# Fitting an antibody to a greasy, acidic surface on an AsnC-family regulator

The site on this AsnC-family transcriptional regulator from Primorskyibacter posed a problem of mixed chemistry. Leucines, alanines and a tyrosine lay along a helix, with acidic side chains among and beside them. A binder had to cover the hydrocarbon without leaving carboxylates buried and unpaired. Nothing here was measured: the structures and the effects of mutations all came from prediction.

Target: MTTCVFVQIRCKPGTTYLVADAIALKEIHSELYSTSGEYDLLMKLYIPEGEDVGKFINSHMLDIDGLERTMTTMTFKAF

Starting antibody Fv: VH: EVQLVESGGGLVQPGGSLRLSCAASGFTLSSYAMTWVRQAPGKGLEWVSVIMPKGSTKYADSVKGRFTISRHNSKNTLFLQMNSLRAEDTAVYYCARLNNQSGFDVWGQGTTVTVSS VL: DIQMTQSPSSLSASVGDRVTITCRASQSVHLLLNWYQQKPGKAPKLLIFAASRLHTGAPSRFSGSGSGTDFTLTISSLQPEDFATYYCQQSSIFLPSTFGQGTKLEIK

A model of the two together, with the target as the first chain:
Amino acid sequence: MTTCVFVQIRCKPGTTYLVADAIALKEIHSELYSTSGEYDLLMKLYIPEGEDVGKFINSHMLDIDGLERTMTTMTFKAF
Amino acid sequence: EVQLVESGGGLVQPGGSLRLSCAASGFTLSSYAMTWVRQAPGKGLEWVSVIMPKGSTKYADSVKGRFTISRHNSKNTLFLQMNSLRAEDTAVYYCARLNNQSGFDVWGQGTTVTVSS
Amino acid sequence: DIQMTQSPSSLSASVGDRVTITCRASQSVHLLLNWYQQKPGKAPKLLIFAASRLHTGAPSRFSGSGSGTDFTLTISSLQPEDFATYYCQQSSIFLPSTFGQGTKLEIK
Repeated sequence: MTTCVFVQIRCKPGTTYLVADAIALKEIHSELYSTSGEYDLLMKLYIPEGEDVGKFINSHMLDIDGLERTMTTMTFKAF
Repeated sequence: EVQLVESGGGLVQPGGSLRLSCAASGFTLSSYAMTWVRQAPGKGLEWVSVIMPKGSTKYADSVKGRFTISRHNSKNTLFLQMNSLRAEDTAVYYCARLNNQSGFDVWGQGTTVTVSS
Repeated sequence: DIQMTQSPSSLSASVGDRVTITCRASQSVHLLLNWYQQKPGKAPKLLIFAASRLHTGAPSRFSGSGSGTDFTLTISSLQPEDFATYYCQQSSIFLPSTFGQGTKLEIK
């Protein structure tokens, strides 16, 4: 079964759109937003069946210049 | 060695059709966003179209509805089908690979399309 | 669409000169700005991406700066092989990509 997760992404100053563009090229997201507050981007994605969540996210995000940190929120049930 | 080679250009009358090919070697074409960029004689560069790794496509307004970007993954080849050609489509057509952070880092040498009565 | 305007359209310079070419966007492109070099009869070559990042294999005498709407390509000491046309490009995958009209750099 696929797992829905949300990833909040903090970017180096001035780099938010550069990071968003790199994520768009990876095509791993179902939704991507710029946000206010402590983080700069919010990404919704579905982890492929059988994939480790952390490994999947890291393998796609590792080479994106401008990332400072990420915070992944797991989900269990959609209503 | 990473390489792109375009072919299929030629002389065609207005209203005609032409299909361009771009053969990729040294990398898997479907792992990258691939683009067509054209250059009219004596003019600057104009983006034409992109196909994303998962297959979604976008087009410049000037070609939307007339041009179709596609690929054949087992042949590692990108295509541009050009229909309803106009004189303003006359150009050298380049295929290019989009890198991980939005630069066109590999280009072919181009193929020339001339649309003339 | 975002309009990209380069200046000057052409310039003449001598080997060893410091050269500056500018690119202005009609609205903010943040850091999504690339620079390309094109010699006659050849395909463009990527020099700078993300406004200021030097592409692998591009000479270190090339540098890029700026963000938002105003960008600059600088050649610190012009070499004979640098006589070419230079293009800026806004490169957002979310928008139709657009190029500046080009700047032709010629031998003085």

Numbering runs sequentially along each chain, not by an antibody convention. At the outset, the light chain covered target Y17 through L25 on the helix, heavy-chain CDR-H2 met target E27, and CDR-H3 reached toward target D65.

## Round 1: light-chain H30V

The mutation was H to V at light-chain position 30, where the CDR-L1 histidine rested against target Y17. It was predicted to destabilize the complex, and the starting design remained the running best. Valine still touched Y17, so a flat, polar ring may simply suit the tyrosine better.

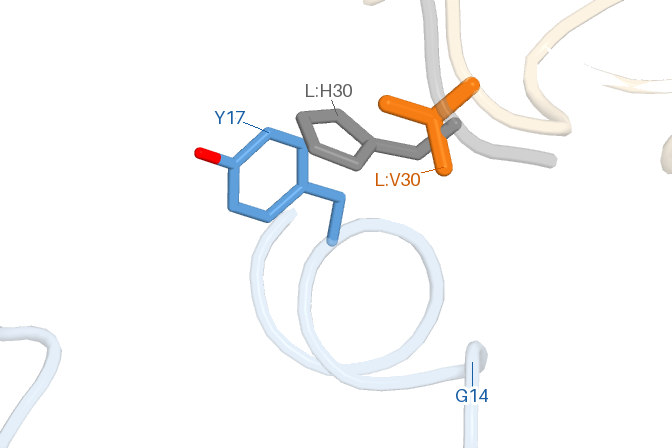
Light-chain H30V near target G14 and Y17, with the old side chain gray, the new one orange and target residues blue. Dashes in these pictures mark polar contacts in a single prediction; the discussion ignores those that don't recur across predictions.

## Round 2: heavy-chain N100I and Q101N

CDR-H3 received N to I at position 100 and Q to N at position 101. The asparagine had only grazed target A22, L25, K26 and D63; the glutamine had contacted A22 and D65, hydrogen-bonding to the latter's backbone.

Predicted affinity increased, and the pair became the running best. I100 settled against target A22, D63 and I64, while N101 moved to L18 and heavy-chain L98 left L25. Filling a partly nonpolar patch with isoleucine plausibly helped, though neither mutation was tested alone.

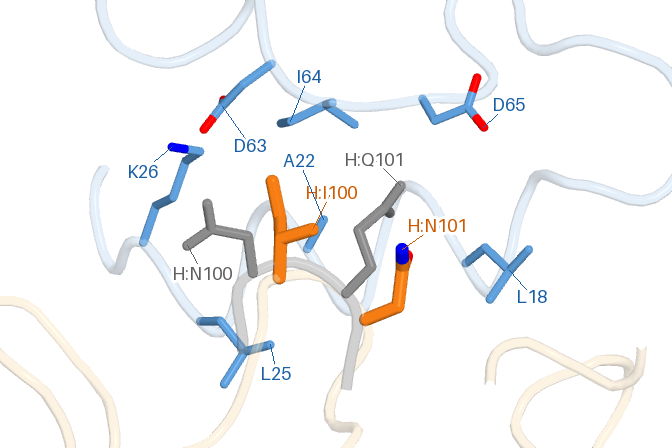
Heavy-chain N100I and Q101N with target L18, A22, D63, I64 and D65.

## Round 3: light-chain I93M

In CDR-L3, I to M at position 93 replaced a residue that lay against target D21 and L25 and hydrogen-bonded to D21 through its backbone. The variant was inferior by the score and was dropped. Methionine kept that bond but traded L25 for A24, and heavy-chain I100 slipped off D63 and I64. The longer side chain apparently shifted the wider fit.

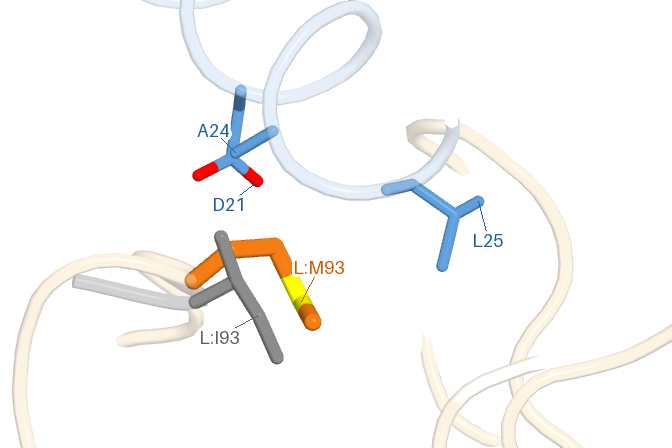
Light-chain I93M beside target D21, A24 and L25.

## Round 4: heavy-chain K54H and I100T

This round combined K to H at heavy-chain position 54 with I to T at position 100. The lysine had leaned on target E27 and made two hydrogen bonds there; the isoleucine had covered A22, D63 and I64.

The predicted effect was negative, leaving the running best unchanged. Histidine still engaged E27, but threonine merely brushed A22 and L25. Lost nonpolar bulk was a likely cost, although histidine could have contributed.

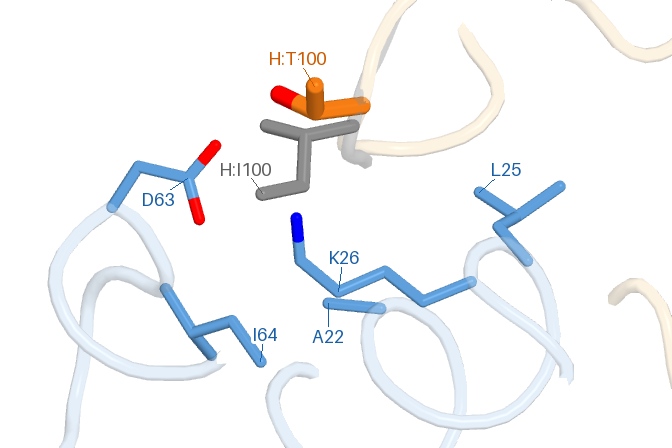
Heavy-chain I100T with target A22, L25, D63 and I64.

## Round 5: heavy-chain K54S and light-chain I93L

K to S at heavy-chain position 54, the contact with target E27, came with I to L at light-chain position 93, against D21 and L25. Together they were expected to hurt, and neither was kept. Serine hydrogen-bonded to E27 but no longer packed against it, while leucine retained its contacts and added A24. Losing lysine's length and charge beside a glutamate, or isoleucine's shape, could each have mattered.

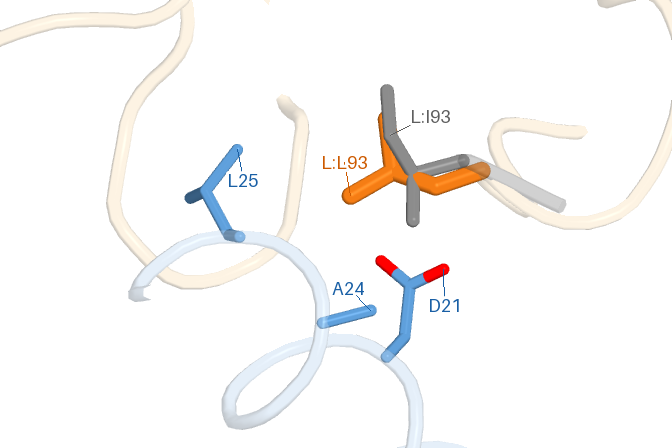
Light-chain I93L against target D21, A24 and L25.

## Round 6: heavy-chain M52S

The CDR-H2 methionine spanning target L25 and E27 was changed, M to S at position 52. Predicted affinity decreased, so methionine stayed. Serine gained a hydrogen bond to E27 but gave up both packing contacts, suggesting that an extra polar bond could not repay the lost hydrophobic bulk.

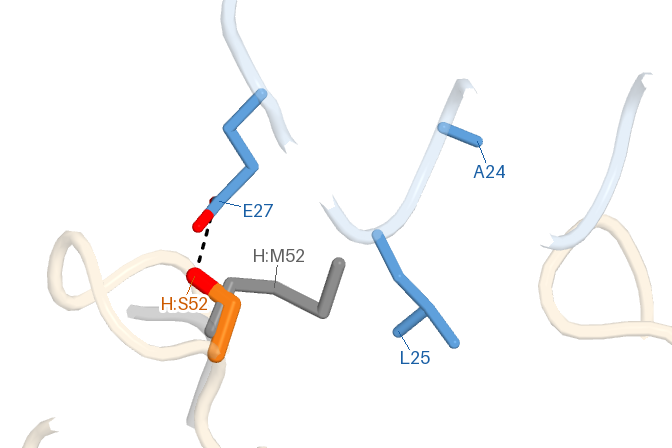
Heavy-chain M52S near target A24, L25 and E27.

## Round 7: light-chain H30K and I93L

The light chain took H to K at position 30, beside target Y17, and I to L at position 93, beside D21 and L25. This pair was predicted to destabilize the complex severely and was discarded.

Lysine still reached Y17, but leucine exchanged L25 for A24. Heavy-chain I100 lost D63 and I64, and heavy-chain S102 lost its hydrogen bond to D21. The rearrangement resembled round 3, hinting that isoleucine's branching helped seat the helix, though the lysine's share was unresolved.

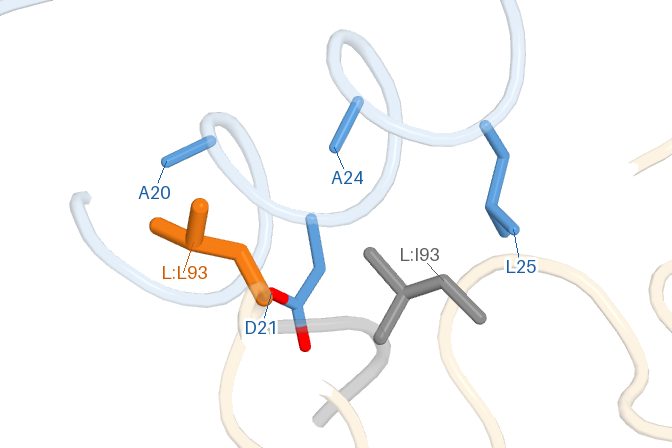
Light-chain I93L with target A20, D21, A24 and L25.

## Round 8: heavy-chain N101D

N to D at heavy-chain position 101 put a charge on the residue touching target L18. The predicted effect was strongly negative, and asparagine was retained. Aspartate found no lasting contact, and neighboring I100 came away from D63 and I64. Since the two side chains are nearly the same size, repulsion from target D21, D63 or D65 was the likely cause.

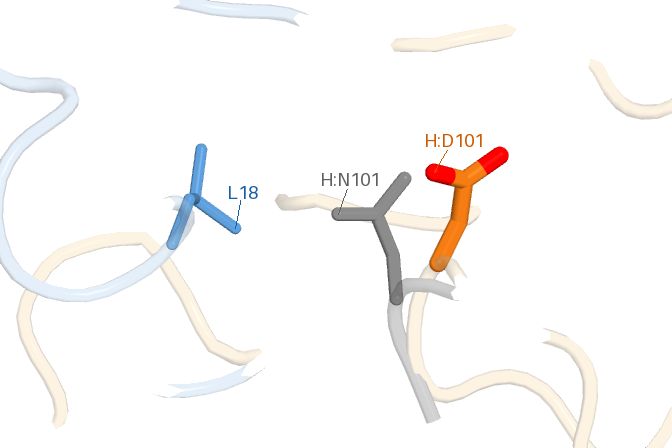
Heavy-chain N101D beside target L18.

## Round 9: heavy-chain M52V and N101F, light-chain L32Y

The heavy chain received M to V at position 52 and N to F at position 101, and the light chain L to Y at position 32. The old residues had touched, respectively, target L25 and E27; L18; and Y17, L18 and D21.

The combination was far inferior by the score and went no further. The complex could not be modelled with confidence, so there were no contacts to interpret. Two new aromatic rings might have crowded the helix, but that was conjecture.

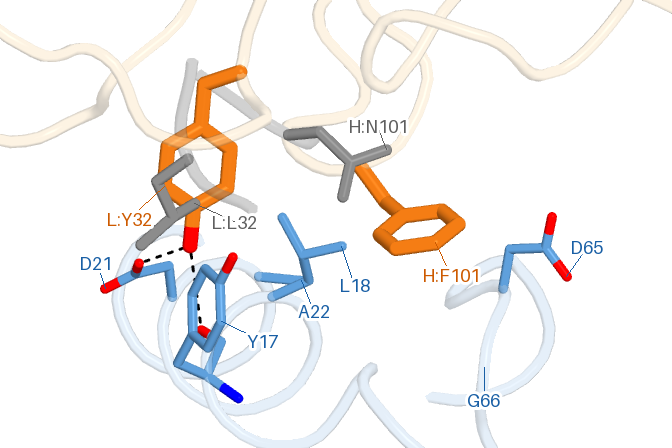
Light-chain L32Y and heavy-chain N101F with target Y17, L18, D21, A22 and D65.

## Round 10: heavy-chain N99D

N to D at heavy-chain position 99 altered a residue that only skimmed target L25. It was expected to hurt binding and was set aside. Aspartate was just as peripheral, and light-chain F94 lost contact with D21. The contacts explained little, though negative charge near an acidic site may again have been costly.

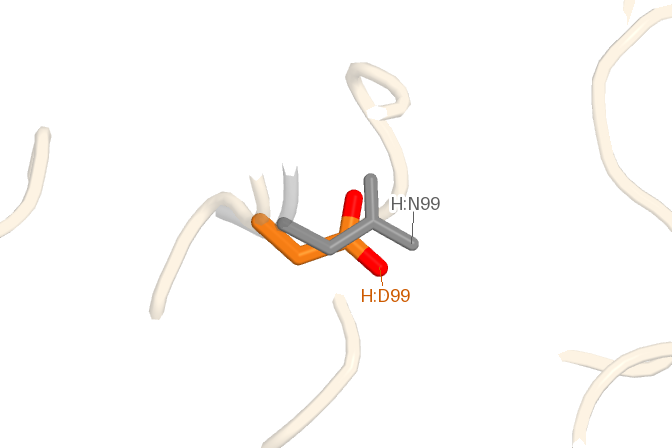
Heavy-chain N99D, with no target residue close enough to draw.

## Round 11: heavy-chain P53Y

In CDR-H2, P to Y at position 53 replaced a proline in glancing contact with target L25 and E27. The mutation was predicted to stabilize the complex and joined the running best.

Tyrosine lay against L25 and K26 and formed a backbone-to-backbone hydrogen bond with L25. Heavy-chain G55 gained a backbone bond to E27, and heavy-chain L98 and I100 closed on L25, although S102 lost its bond to D21. Removing proline frees a backbone NH, so the gain probably reflected both main-chain bonding and the ring's added surface.

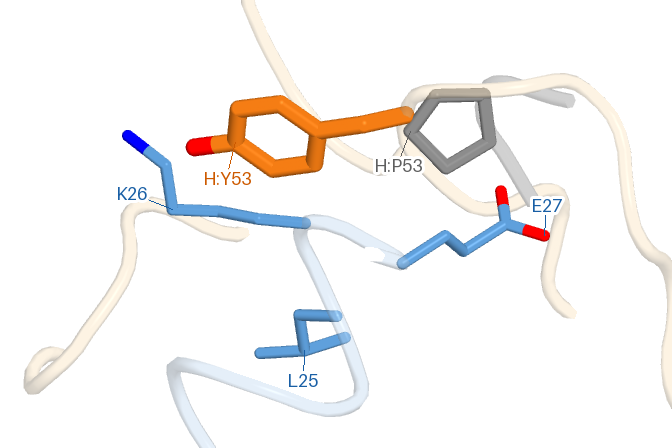
Heavy-chain P53Y with target L25, K26 and E27.

## Round 12: heavy-chain M52L, L98I and F104W

The heavy-chain mutations were M to L at position 52, L to I at position 98 and F to W at position 104. The methionine had touched target L25 and E27, the leucine L25, and the phenylalanine nothing consistently.

The trio was superior by the score and became the running best. L52 contacted only E27, I98 kept L25, W104 stayed off the target, and light-chain R53 lost its salt bridge to D65. These contacts did not account for the gain; better packing within the antibody was possible, but no single mutation could be credited.

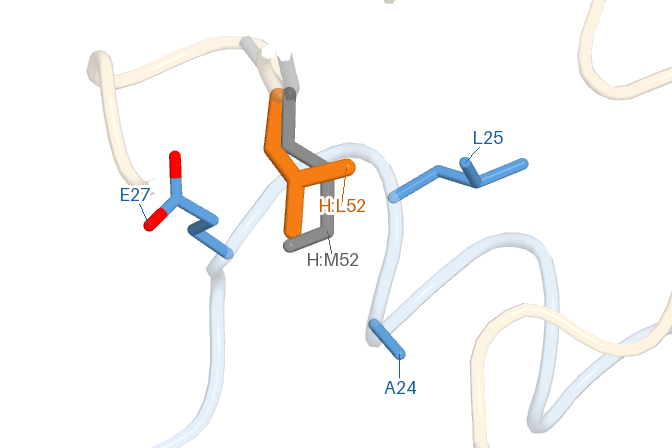
Heavy-chain M52L near target A24, L25 and E27.

## Round 13: heavy-chain S56G

S to G at heavy-chain position 56 stripped the side chain from a serine that bonded to target E27 through both hydroxyl and backbone. Predicted affinity was essentially unchanged, and serine stayed. Glycine kept the backbone bond, while heavy-chain Y53 added one to E27 and L52 reached L25, perhaps offsetting the missing hydroxyl.

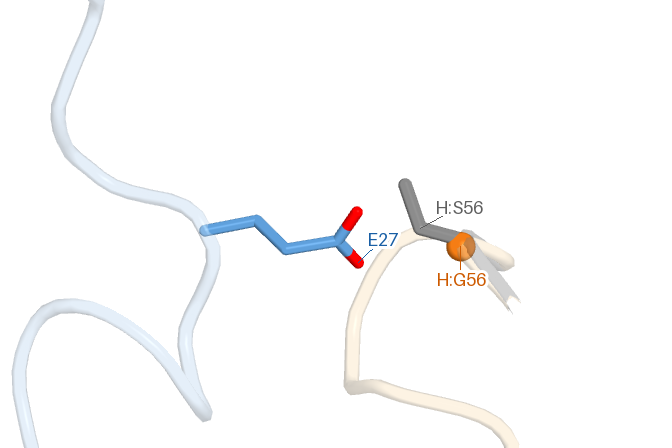
Heavy-chain S56G beside target E27.

## Round 14: heavy-chain S56L

The same doubly bonded serine was changed again, S to L at heavy-chain position 56. The predicted effect was about neutral, and the running best stood. Leucine preserved the backbone bond and rested against target E27. With three such different residues scoring alike, the main chain seemed to do the work here.

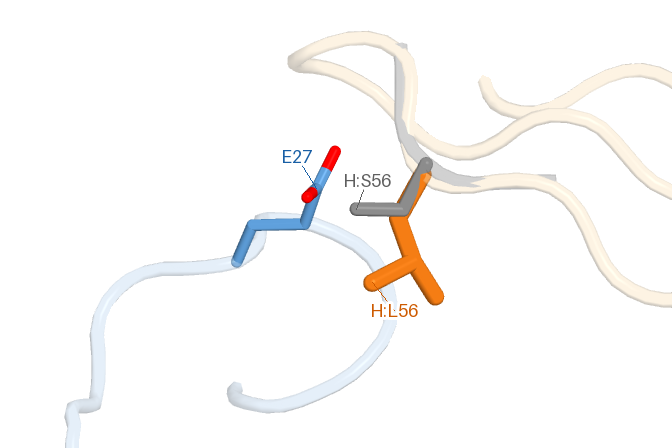
Heavy-chain S56L against target E27.

## Round 15: heavy-chain I100N and light-chain F94Y

I to N at heavy-chain position 100 was paired with F to Y at light-chain position 94. The isoleucine by now contacted target A22, L25, K26, D63 and I64, and the phenylalanine covered A20 and A24.

Predicted affinity decreased sharply, and both were rejected. Asparagine hydrogen-bonded to D63 but abandoned A22, L25 and I64. Tyrosine added a bond to the A20 backbone, and the heavy-chain S102 bond and light-chain R53 salt bridge returned. The added polar contacts apparently could not replace hydrophobic burial, in keeping with rounds 2 and 4, though tyrosine may have carried its own cost.

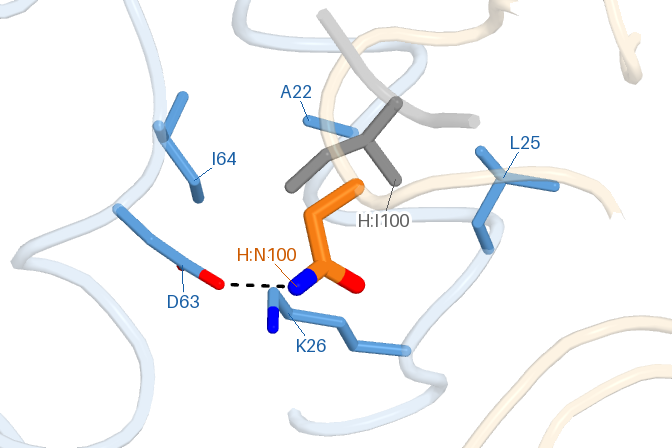
Heavy-chain I100N with target A22, L25, K26, D63 and I64.

## What this target wants from a binder

The best design overall came from round 12 and was far superior to the start by the score, with a confidently predicted interface. It carried heavy-chain M52L, P53Y, L98I, N100I, Q101N and F104W, and the original light chain.

Final design: VH: EVQLVESGGGLVQPGGSLRLSCAASGFTLSSYAMTWVRQAPGKGLEWVSVILYKGSTKYADSVKGRFTISRHNSKNTLFLQMNSLRAEDTAVYYCARININSGWDVWGQGTTVTVSS VL: DIQMTQSPSSLSASVGDRVTITCRASQSVHLLLNWYQQKPGKAPKLLIFAASRLHTGAPSRFSGSGSGTDFTLTISSLQPEDFATYYCQQSSIFLPSTFGQGTKLEIK

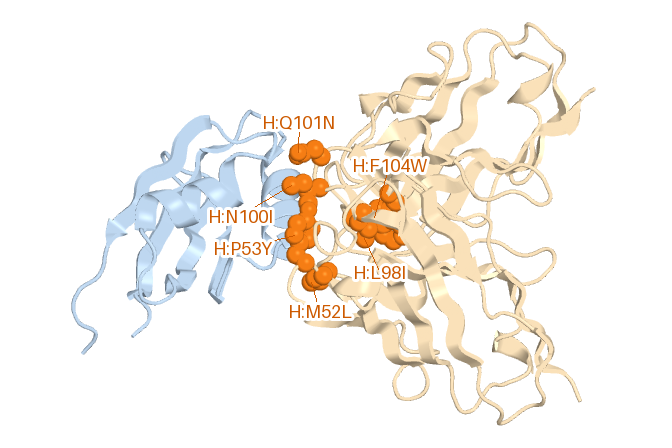
The final complex, with the target pale blue, the binder pale orange and the mutated side chains as orange spheres.

The predictions favored nonpolar cover around target L25, from heavy-chain Y53, I98 and I100 and light-chain I93, with I100 also bridging A22 and I64. Target E27 was held largely by the backbone of heavy-chain positions 54 to 56. Along that loop, a sizeable hydrophobic residue was favored at 52, lysine remained the safer choice at 54, and 56 was permissive. Heavy-chain position 101 suited a neutral amide, which in the final model bonded to the backbone of target D63 and D65.

On the light chain, the predictions favored keeping histidine at 30 against target Y17 and isoleucine at 93 against D21 and L25. Light-chain L32 and F94 completed the cover of the helix, though neither was varied alone. The changes to avoid, by these predictions, were aspartate at heavy-chain 99 or 101 and small polar residues at heavy-chain 52 or 100, even when they offered a new hydrogen bond.